The binder covers a mixed surface on a bacterial polymerase beta nucleotidyltransferase domain-containing protein. Helices present both charged and hydrophobic side chains, neighbouring strands add acidic ones, and the C-terminal tail offers a largely nonpolar patch.

Target sequence: MEQLKNIAKKYGITLIYLFGSQAKNGVAYLYDRSYRVKKRSDLDIGVVFKNFPINAKEKIKIYEELYTDLALLFDPFEIDLIFLQEINPLLQLEAIKGFAIYVEDEIFQEDYEELVMKKAEDLRFKKREFDKEVLEARKDGYFEIEL

The starting design is a 94-residue minibinder with four helices: SKLFREFKAQRRAVLKKMQADIAAGDNKSLQKNIKEATRILKSYMKRVPDNDYAGFQLLSREELAGLTDQEEQEKTFFKLVYYFQRAVAEEEAQ

The two are predicted to dock like this:
């Protein structure tokens, strides 16, 4: 998509993913604007920047402007824009299992996805170790739910 | 923050529903509410910096679909409560 490529270049974005329950519909809509959107859940759009905006004020500005551009491109979808580099690796893993609709550099994509998978695996290992501790506490009767 | 306050309220409400499901032995309702708790978490995680304890609460689509056994559901509930309490404590300490 020419519009998608122009948006990516404007913001220094190297990868764009569609993921979640609306991802297939979002891809279909990109290739056929007559495609009728039947569901109203959010379309998850994940982006990866070449140079992640570290400054909080700059990040907010970029988010608002990029959101507006993508919302216009994907109208009438409700979109959910996510800066993948700042979120939990397990959620990044869900994104890379979706559809890569913009790839500036396939080598970068392979490296990024490999890193995400490694980080997610490391986090799942940590989780398994903590789960053992938690479940031992349950077994010992040291469990009281205070909600 | 308002976002964190809303997350806590939504999560606490679903945890109370799960607790009631366990007391009633309602496995189908419990599975549904575990899925809802995961949905609430994902919505929150999309907007906040990485937090290991929040990430520990995340269940994959495959894990949720396979979570039909009562003992595994109760273990999952226990873990979700534990990690939720830890995530709230860390956030409030900042």
């Amino acid at each position: 998509m020419e519009q998608l490529k122009n948006i990516a270049k404007k913001y220094g974005i190297t990868l764009i993913y569609l993921f979640g329950s609306q991802a297939k519909n979002g891809v279909a809509y990109l290739y056929d604007r007559s495609y009728r959107v039947k569901k109203r859940s959010d379309l998850d759009i994940g982006v990866v920047f070449k140079n992640f905006p570290i400054n909080a004020k700059e990040k907010i500005k970029i988010y608002e402007e990029l959101y507006t551009d993508l919302a216009l491109l994907f109208d009438p979808f409700e979109i959910d824009l996510i800066f993948l580099q700042e979120i939990n690796p397990l959620l990044q893993l869900e994104a890379i299992k979706g559809f890569a609709i913009y790839v500036e550099d396939e080598i970068f994509q392979e490296d990024y996805e490999e890193l995400v998978m490694k980080k997610a695996e490391d986090l799942r290992f940590k989780k398994r170790e903590f789960d053992k501790e938690v479940l031992e506490a349950r077994k010992d009767g040291y469990f009281e739910i205070e909600l | 923050s308002k976002l964190f306050r809303e997350f806590k309220a939504q999560r606490r409400a679903v945890l109370k529903k799960m607790q009631a499901d366990i007391a009633a032995g309602d496995n189908k309702s419990l599975q549904k509410n575990i899925k809802e708790a995961t949905r609430i978490l994902k919505s929150y995680m999309k907007r906040v910096p990485d937090n290991d304890y929040a990430g520990f609460q995340l269940l994959s689509r495959e894990e949720l679909a396979g979570l039909t056994d009562q003992e595994e559901q109760e273990k999952t509930f226990f873990k979700l409560v534990y990690y939720f309490q830890r995530a709230v404590a860390e956030e409030e300490a900042q």

Binder helix 1 meets the target's tail, helix 2 reaches the acidic strands and Glu94, helix 3 lies near Leu90 and Lys126, and helix 4 runs from Phe130 to the tail. All structures here are predicted, and every outcome is computed from them rather than measured. Each variant is compared with the baseline, the best design so far.

## Variant 1: E71K

E71K, in helix 4, is predicted to weaken binding greatly. Binder Glu71 forms a salt bridge with target Arg138, and a lysine would put two positive charges together. That repulsion may be why the variant has no reliable placement on the target. The edit is dropped.

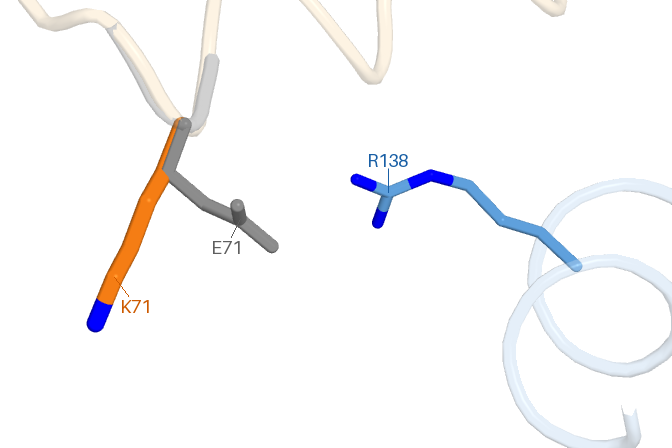
E71K overlaid on the earlier pose, with the old side chain in gray, the new one in orange and target Arg138 in blue. In every panel, a dashed line is a polar contact in that particular model; some don't hold up in repeat predictions, and the text doesn't count them.

## Variant 2: S60T/A87L

With S60T in helix 3 and A87L in helix 4, predicted affinity is much lower. Neither original residue touches the target consistently, so contacts do not explain why the docking becomes uncertain. The larger leucine might crowd the binder's own fold, but neither edit is tested alone. The baseline stands.

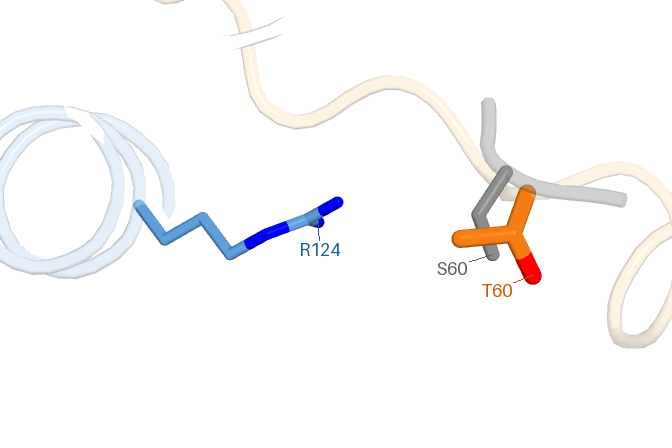
S60T overlaid on the earlier pose, near target Arg124.

## Variant 3: K42H/K79Y

The predicted effect of K42H/K79Y is strongly negative. Binder Lys42, in helix 2, pairs with target Glu94, a salt bridge that a shorter, mostly neutral histidine would struggle to keep. Binder Lys79, in helix 4, rests against target Asp131 but also sits near the like charge of Lys127. Tyrosine would remove that repulsion while adding bulk. Either edit could account for the loss of a dependable pose, and neither is kept.

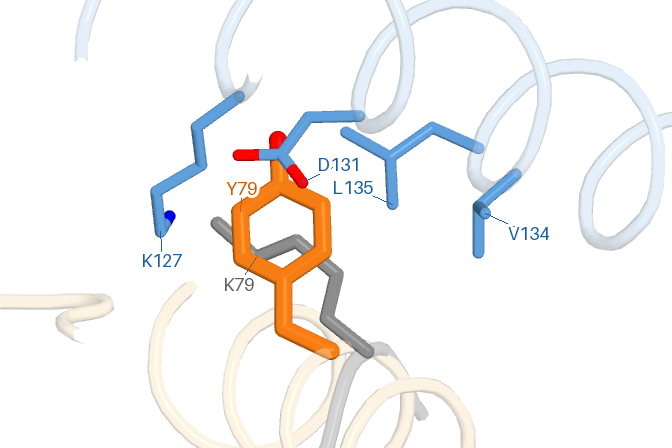
K79Y overlaid on the earlier pose, among target Lys127, Asp131, Val134 and Leu135.

## Variant 4: R11Q/S60T

R11Q/S60T is predicted to strengthen binding and becomes the baseline. Neither position, in helices 1 and 3, holds a steady target contact before or after. The gains appear in helix 4, where binder Val81 now meets target Phe143 and Leu147, and binder Gln85 meets Phe143. The effect seems indirect and cannot be assigned to one edit. Since Thr60 is tolerated here, A87L becomes the likelier cause of the loss in variant 2.

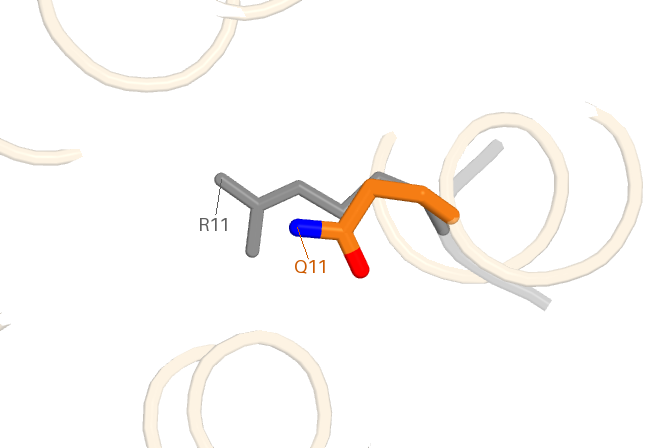
R11Q, with no target residue close enough to draw.

## Variant 5: R12P/K16F

Predicted affinity is far lower with R12P/K16F. Both helix 1 residues originally lie against target Leu147, a reminder that long charged side chains also offer nonpolar surface. Proline lacks the backbone NH needed for helical hydrogen bonding and may distort the helix, while phenylalanine may fit poorly. No convincing complex emerges, and the pair is discarded.

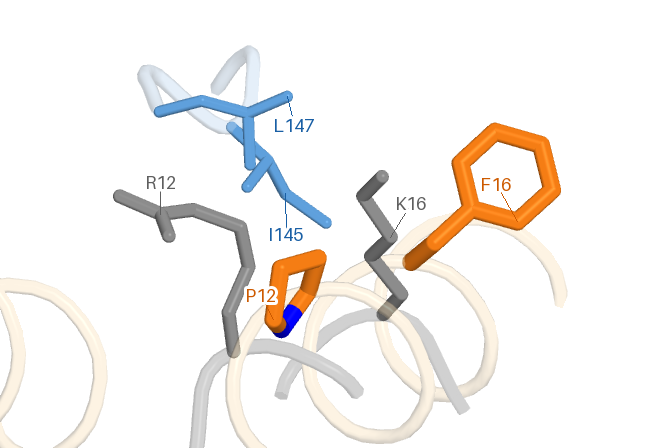
R12P and K16F beside target Ile145 and Leu147.

## Variant 6: L67P

L67P has a large negative predicted effect, leaving the baseline unchanged. Binder Leu67 sits in the loop between helices 3 and 4 and has no lasting contact with the target, yet the variant's placement becomes uncertain. Contacts offer no explanation. Proline may restrict the loop unfavorably in this particular sequence.

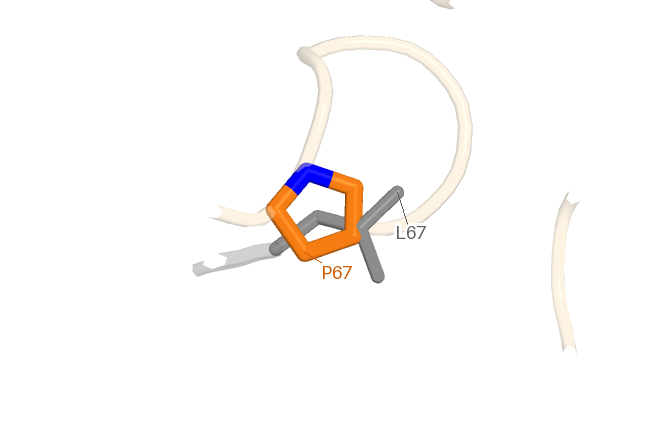
L67P overlaid on the earlier pose, with no target residue close enough to draw.

## Variant 7: K42R/R47N

The helix 2 edits K42R/R47N are predicted to weaken binding sharply. In the baseline, binder Lys42 bridges to target Glu94, and binder Arg47 hydrogen-bonds to target Tyr63. The variant has no trustworthy pose even though position 42 stays positive. Arginine's shape may be unsuitable there, or Asn47 may be too short to reach its partner. Both edits are dropped.

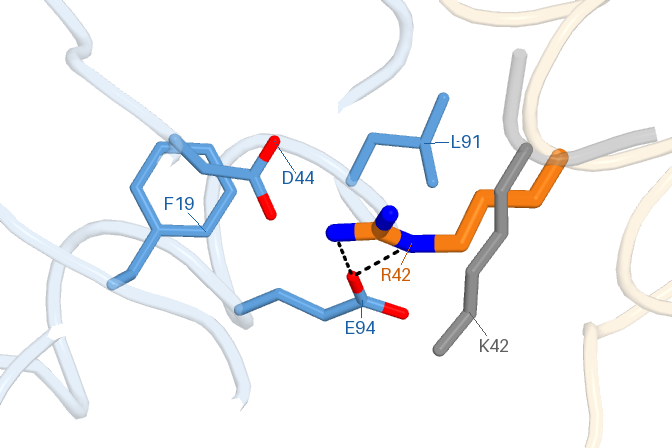
K42R with target Phe19, Asp44, Leu91 and Glu94.

## Variant 8: R12Y/L58D

For R12Y/L58D, predicted affinity is much lower, so the baseline stays. Binder Leu58, in helix 3, packs against target Leu90, whereas Asp58 only grazes Asn88. A carboxylate is plausibly a poor match for this nonpolar spot. In helix 1, Tyr12 meets target Ile145, where Arg12 met Leu147.

The whole binder shifts. Its Leu15 and Lys16 leave target Leu147, and its Lys42 loses Glu94. New contacts from binder Gln19 to the Glu146 backbone, and from binder Ile22 and Glu74 to Leu147, apparently do not compensate.

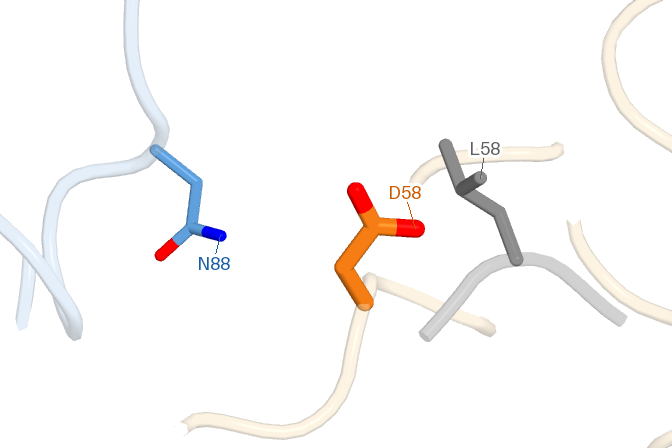
L58D near target Asn88, with the old binder overlaid on the new pose.

## Variant 9: K42D/Y82L

K42D/Y82L is predicted to weaken binding severely and is set aside. Aspartate at binder position 42 would face target Glu94 with a like charge. In helix 4, leucine replaces a ring that lies against target Val134 and Phe143. The charge reversal is a plausible reason the docking becomes unreliable, though the pair does not isolate it.

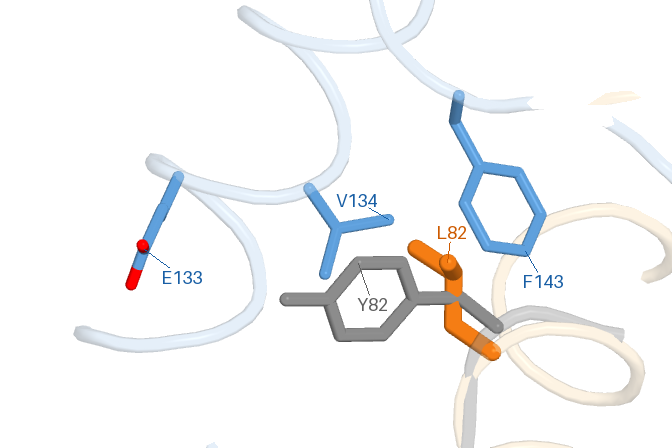
Y82L overlaid on the earlier pose, near target Glu133, Val134 and Phe143.

## Variant 10: D50S

Predicted affinity is higher with D50S, which joins the baseline. Binder Asp50, in the loop after helix 2, hydrogen-bonds to and rests against target Asn88, while serine only brushes it. Binder Val81 also loses target Phe143, so the contacts do not explain the gain. A small neutral residue may simply cost less to withdraw from water than a charged one.

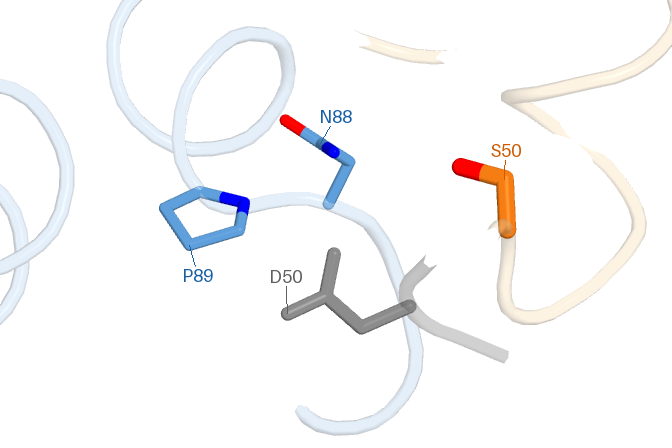
D50S beside target Asn88 and Pro89.

## Variant 11: R61Y/L67P

The predicted effect of R61Y/L67P is strongly positive, and both edits are carried forward. Neither position 61, in helix 3, nor loop position 67 engages the target steadily before or after. Elsewhere, binder Gln19, Lys42 and Ser50 gain packing against target Leu147, Glu94 and Ile87, respectively, while binder Glu74 loses its salt bridge to Arg138. This suggests a reseating of the binder.

The same proline was strongly unfavorable in variant 6. Its effect evidently depends on context, which now includes both Tyr61 and Ser50.

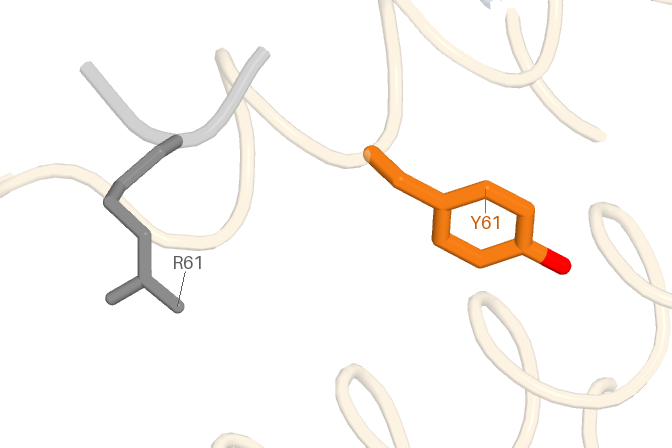
R61Y with the old binder overlaid on the new pose and no target residue close enough to draw.

## Variant 12: L15I/F77M

L15I/F77M leaves predicted affinity about the same and is not adopted. In helix 1, Ile15 keeps leucine's contact with target Leu147. In helix 4, Met77 gives up the ring's contacts with target Ile145 and Leu147. Binder Gln19 also loses Leu147, and Phe78 loses Phe143. Meanwhile binder Tyr82 and Phe84 pick up Ile145 and Leu147, respectively, so redistributed packing on the tail may offset the losses.

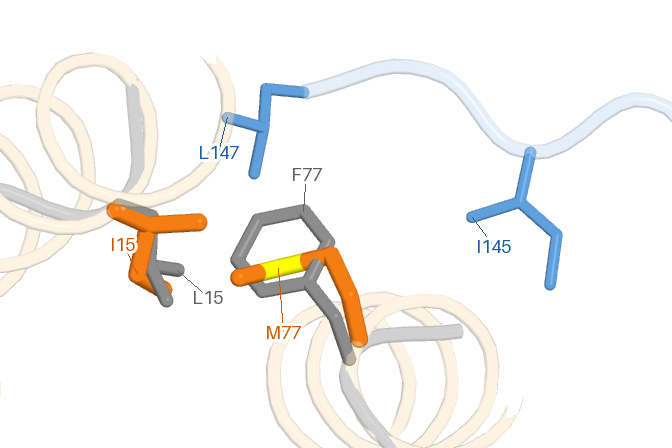
L15I and F77M with target Ile145 and Leu147.

## Variant 13: K75E/Q85N

The helix 4 pair K75E/Q85N has an essentially neutral predicted effect. Binder position 75 touches target Leu135 with either charge, suggesting that its carbon chain does the work. Asn85 preserves glutamine's hydrogen bond to the backbone of target Glu146. Binder Thr60 gains a hydrogen bond to target Lys127, while binder Gln19, Lys42 and Phe77 lose some packing. The baseline is retained.

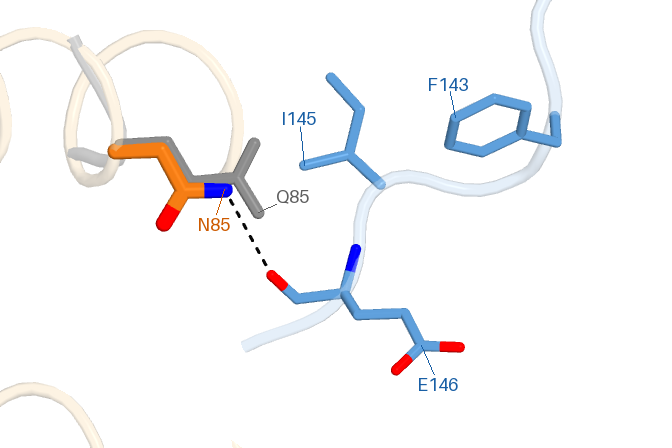
Q85N near target Phe143, Ile145 and Glu146.

## Variant 14: Y82S

With Y82S, predicted affinity is roughly unchanged, and the baseline holds. Binder Ser82 still touches target Val134 but no longer reaches Phe143. Neighbouring Tyr83 gains a hydrogen bond to the backbone of target Phe130, while binder Gln19 and Lys75 lose Leu147 and Leu135. The ring appears dispensable here, which points further toward K42D as the problem in variant 9.

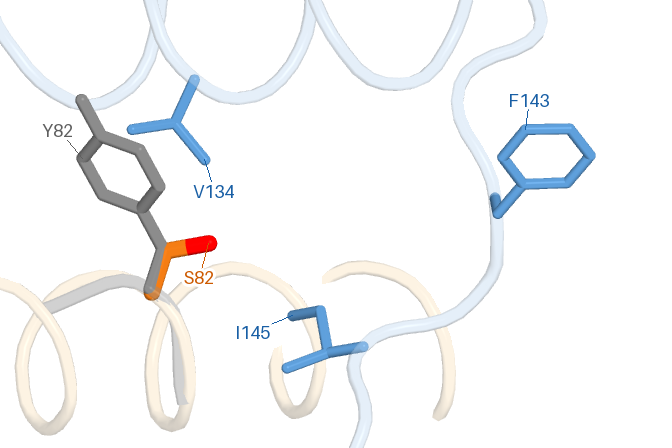
Y82S with target Val134, Phe143 and Ile145.

## Variant 15: E62Q/F78L

E62Q/F78L is predicted neither to strengthen nor to weaken binding appreciably, and is not kept. In helix 3, Gln62 loses glutamate's salt bridge to target Arg124. In helix 4, Leu78 retains phenylalanine's contacts with target Arg138, Phe143 and Ile145 but misses Val134, so leucine seems to fill much of the same space. Binder Thr60 gains a hydrogen bond to target Lys127, while binder Lys75 and Phe77 lose Leu135 and Ile145.

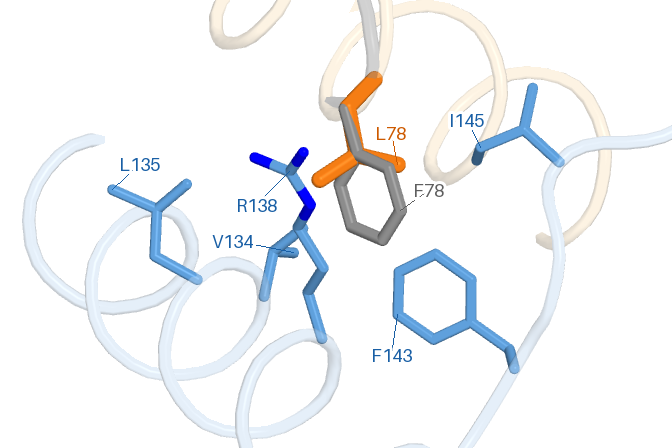
F78L among target Val134, Leu135, Arg138, Phe143 and Ile145.

## Variant 16: K42F/F78V

Predicted affinity is far lower for K42F/F78V. Binder Lys42 lies against target Leu91 and pairs with Glu94, and phenylalanine cannot supply that charge. At binder position 78, valine is shorter than leucine and less suited to a helix, so it may underfill the site. Either edit could explain the absence of a credible pose, and both are dropped.

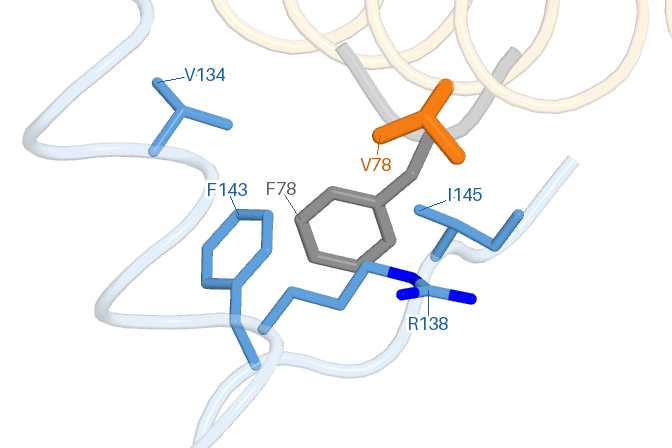
F78V overlaid on the earlier pose, with target Val134, Arg138, Phe143 and Ile145.

## The best design and what the target wants

Variant 11 is the best design overall, carrying R11Q/D50S/S60T/R61Y/L67P. Its interface is confidently modelled, and its predicted affinity is much higher than that of the start.

Final sequence: SKLFREFKAQQRAVLKKMQADIAAGDNKSLQKNIKEATRILKSYMKRVPSNDYAGFQLLTYEELAGPTDQEEQEKTFFKLVYYFQRAVAEEEAQ

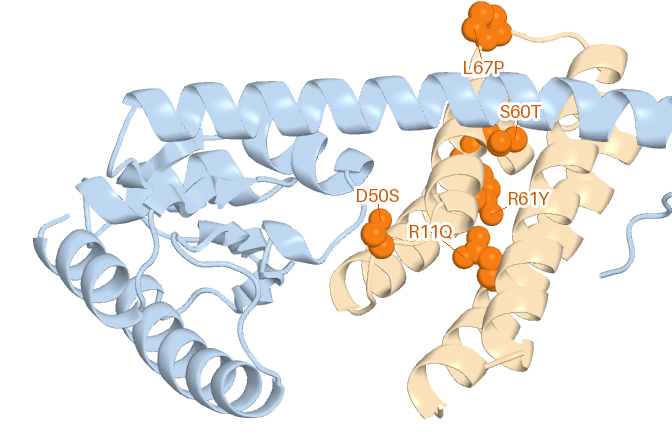
The final complex, with the target in pale blue, the binder in pale orange and side chains that differ from the start as orange spheres.

The predictions favor broad nonpolar coverage supported by matched charges. Binder Arg12, Leu15, Lys16, Gln19, Phe77 and Val81 surround target Leu147. Binder Phe78 sits among target Val134, Arg138, Phe143 and Ile145, where a sizeable hydrophobic residue such as phenylalanine or leucine appears suitable. Binder Tyr53, Phe56 and Tyr83 cover target Phe130, and binder Leu58 and Leu59 cover Leu90.

Among the charges, lysine at binder position 42, facing target Glu94, has the most support: every replacement fares much worse, although each comes with a second edit. Binder Lys46, Asp52 and Glu63 pair with target Asp44, Lys126 and Lys127, but these are untested. Binder positions 15, 62, 75, 77, 82 and 85 tolerate the edits tried.

The predictions also favor serine over aspartate at binder position 50, and favor Pro67 only in the design that also has Tyr61 and Ser50. They argue against lysine at 71 and, less certainly because the edits were paired, against proline at 12, aspartate at 58, valine at 78 and leucine at 87.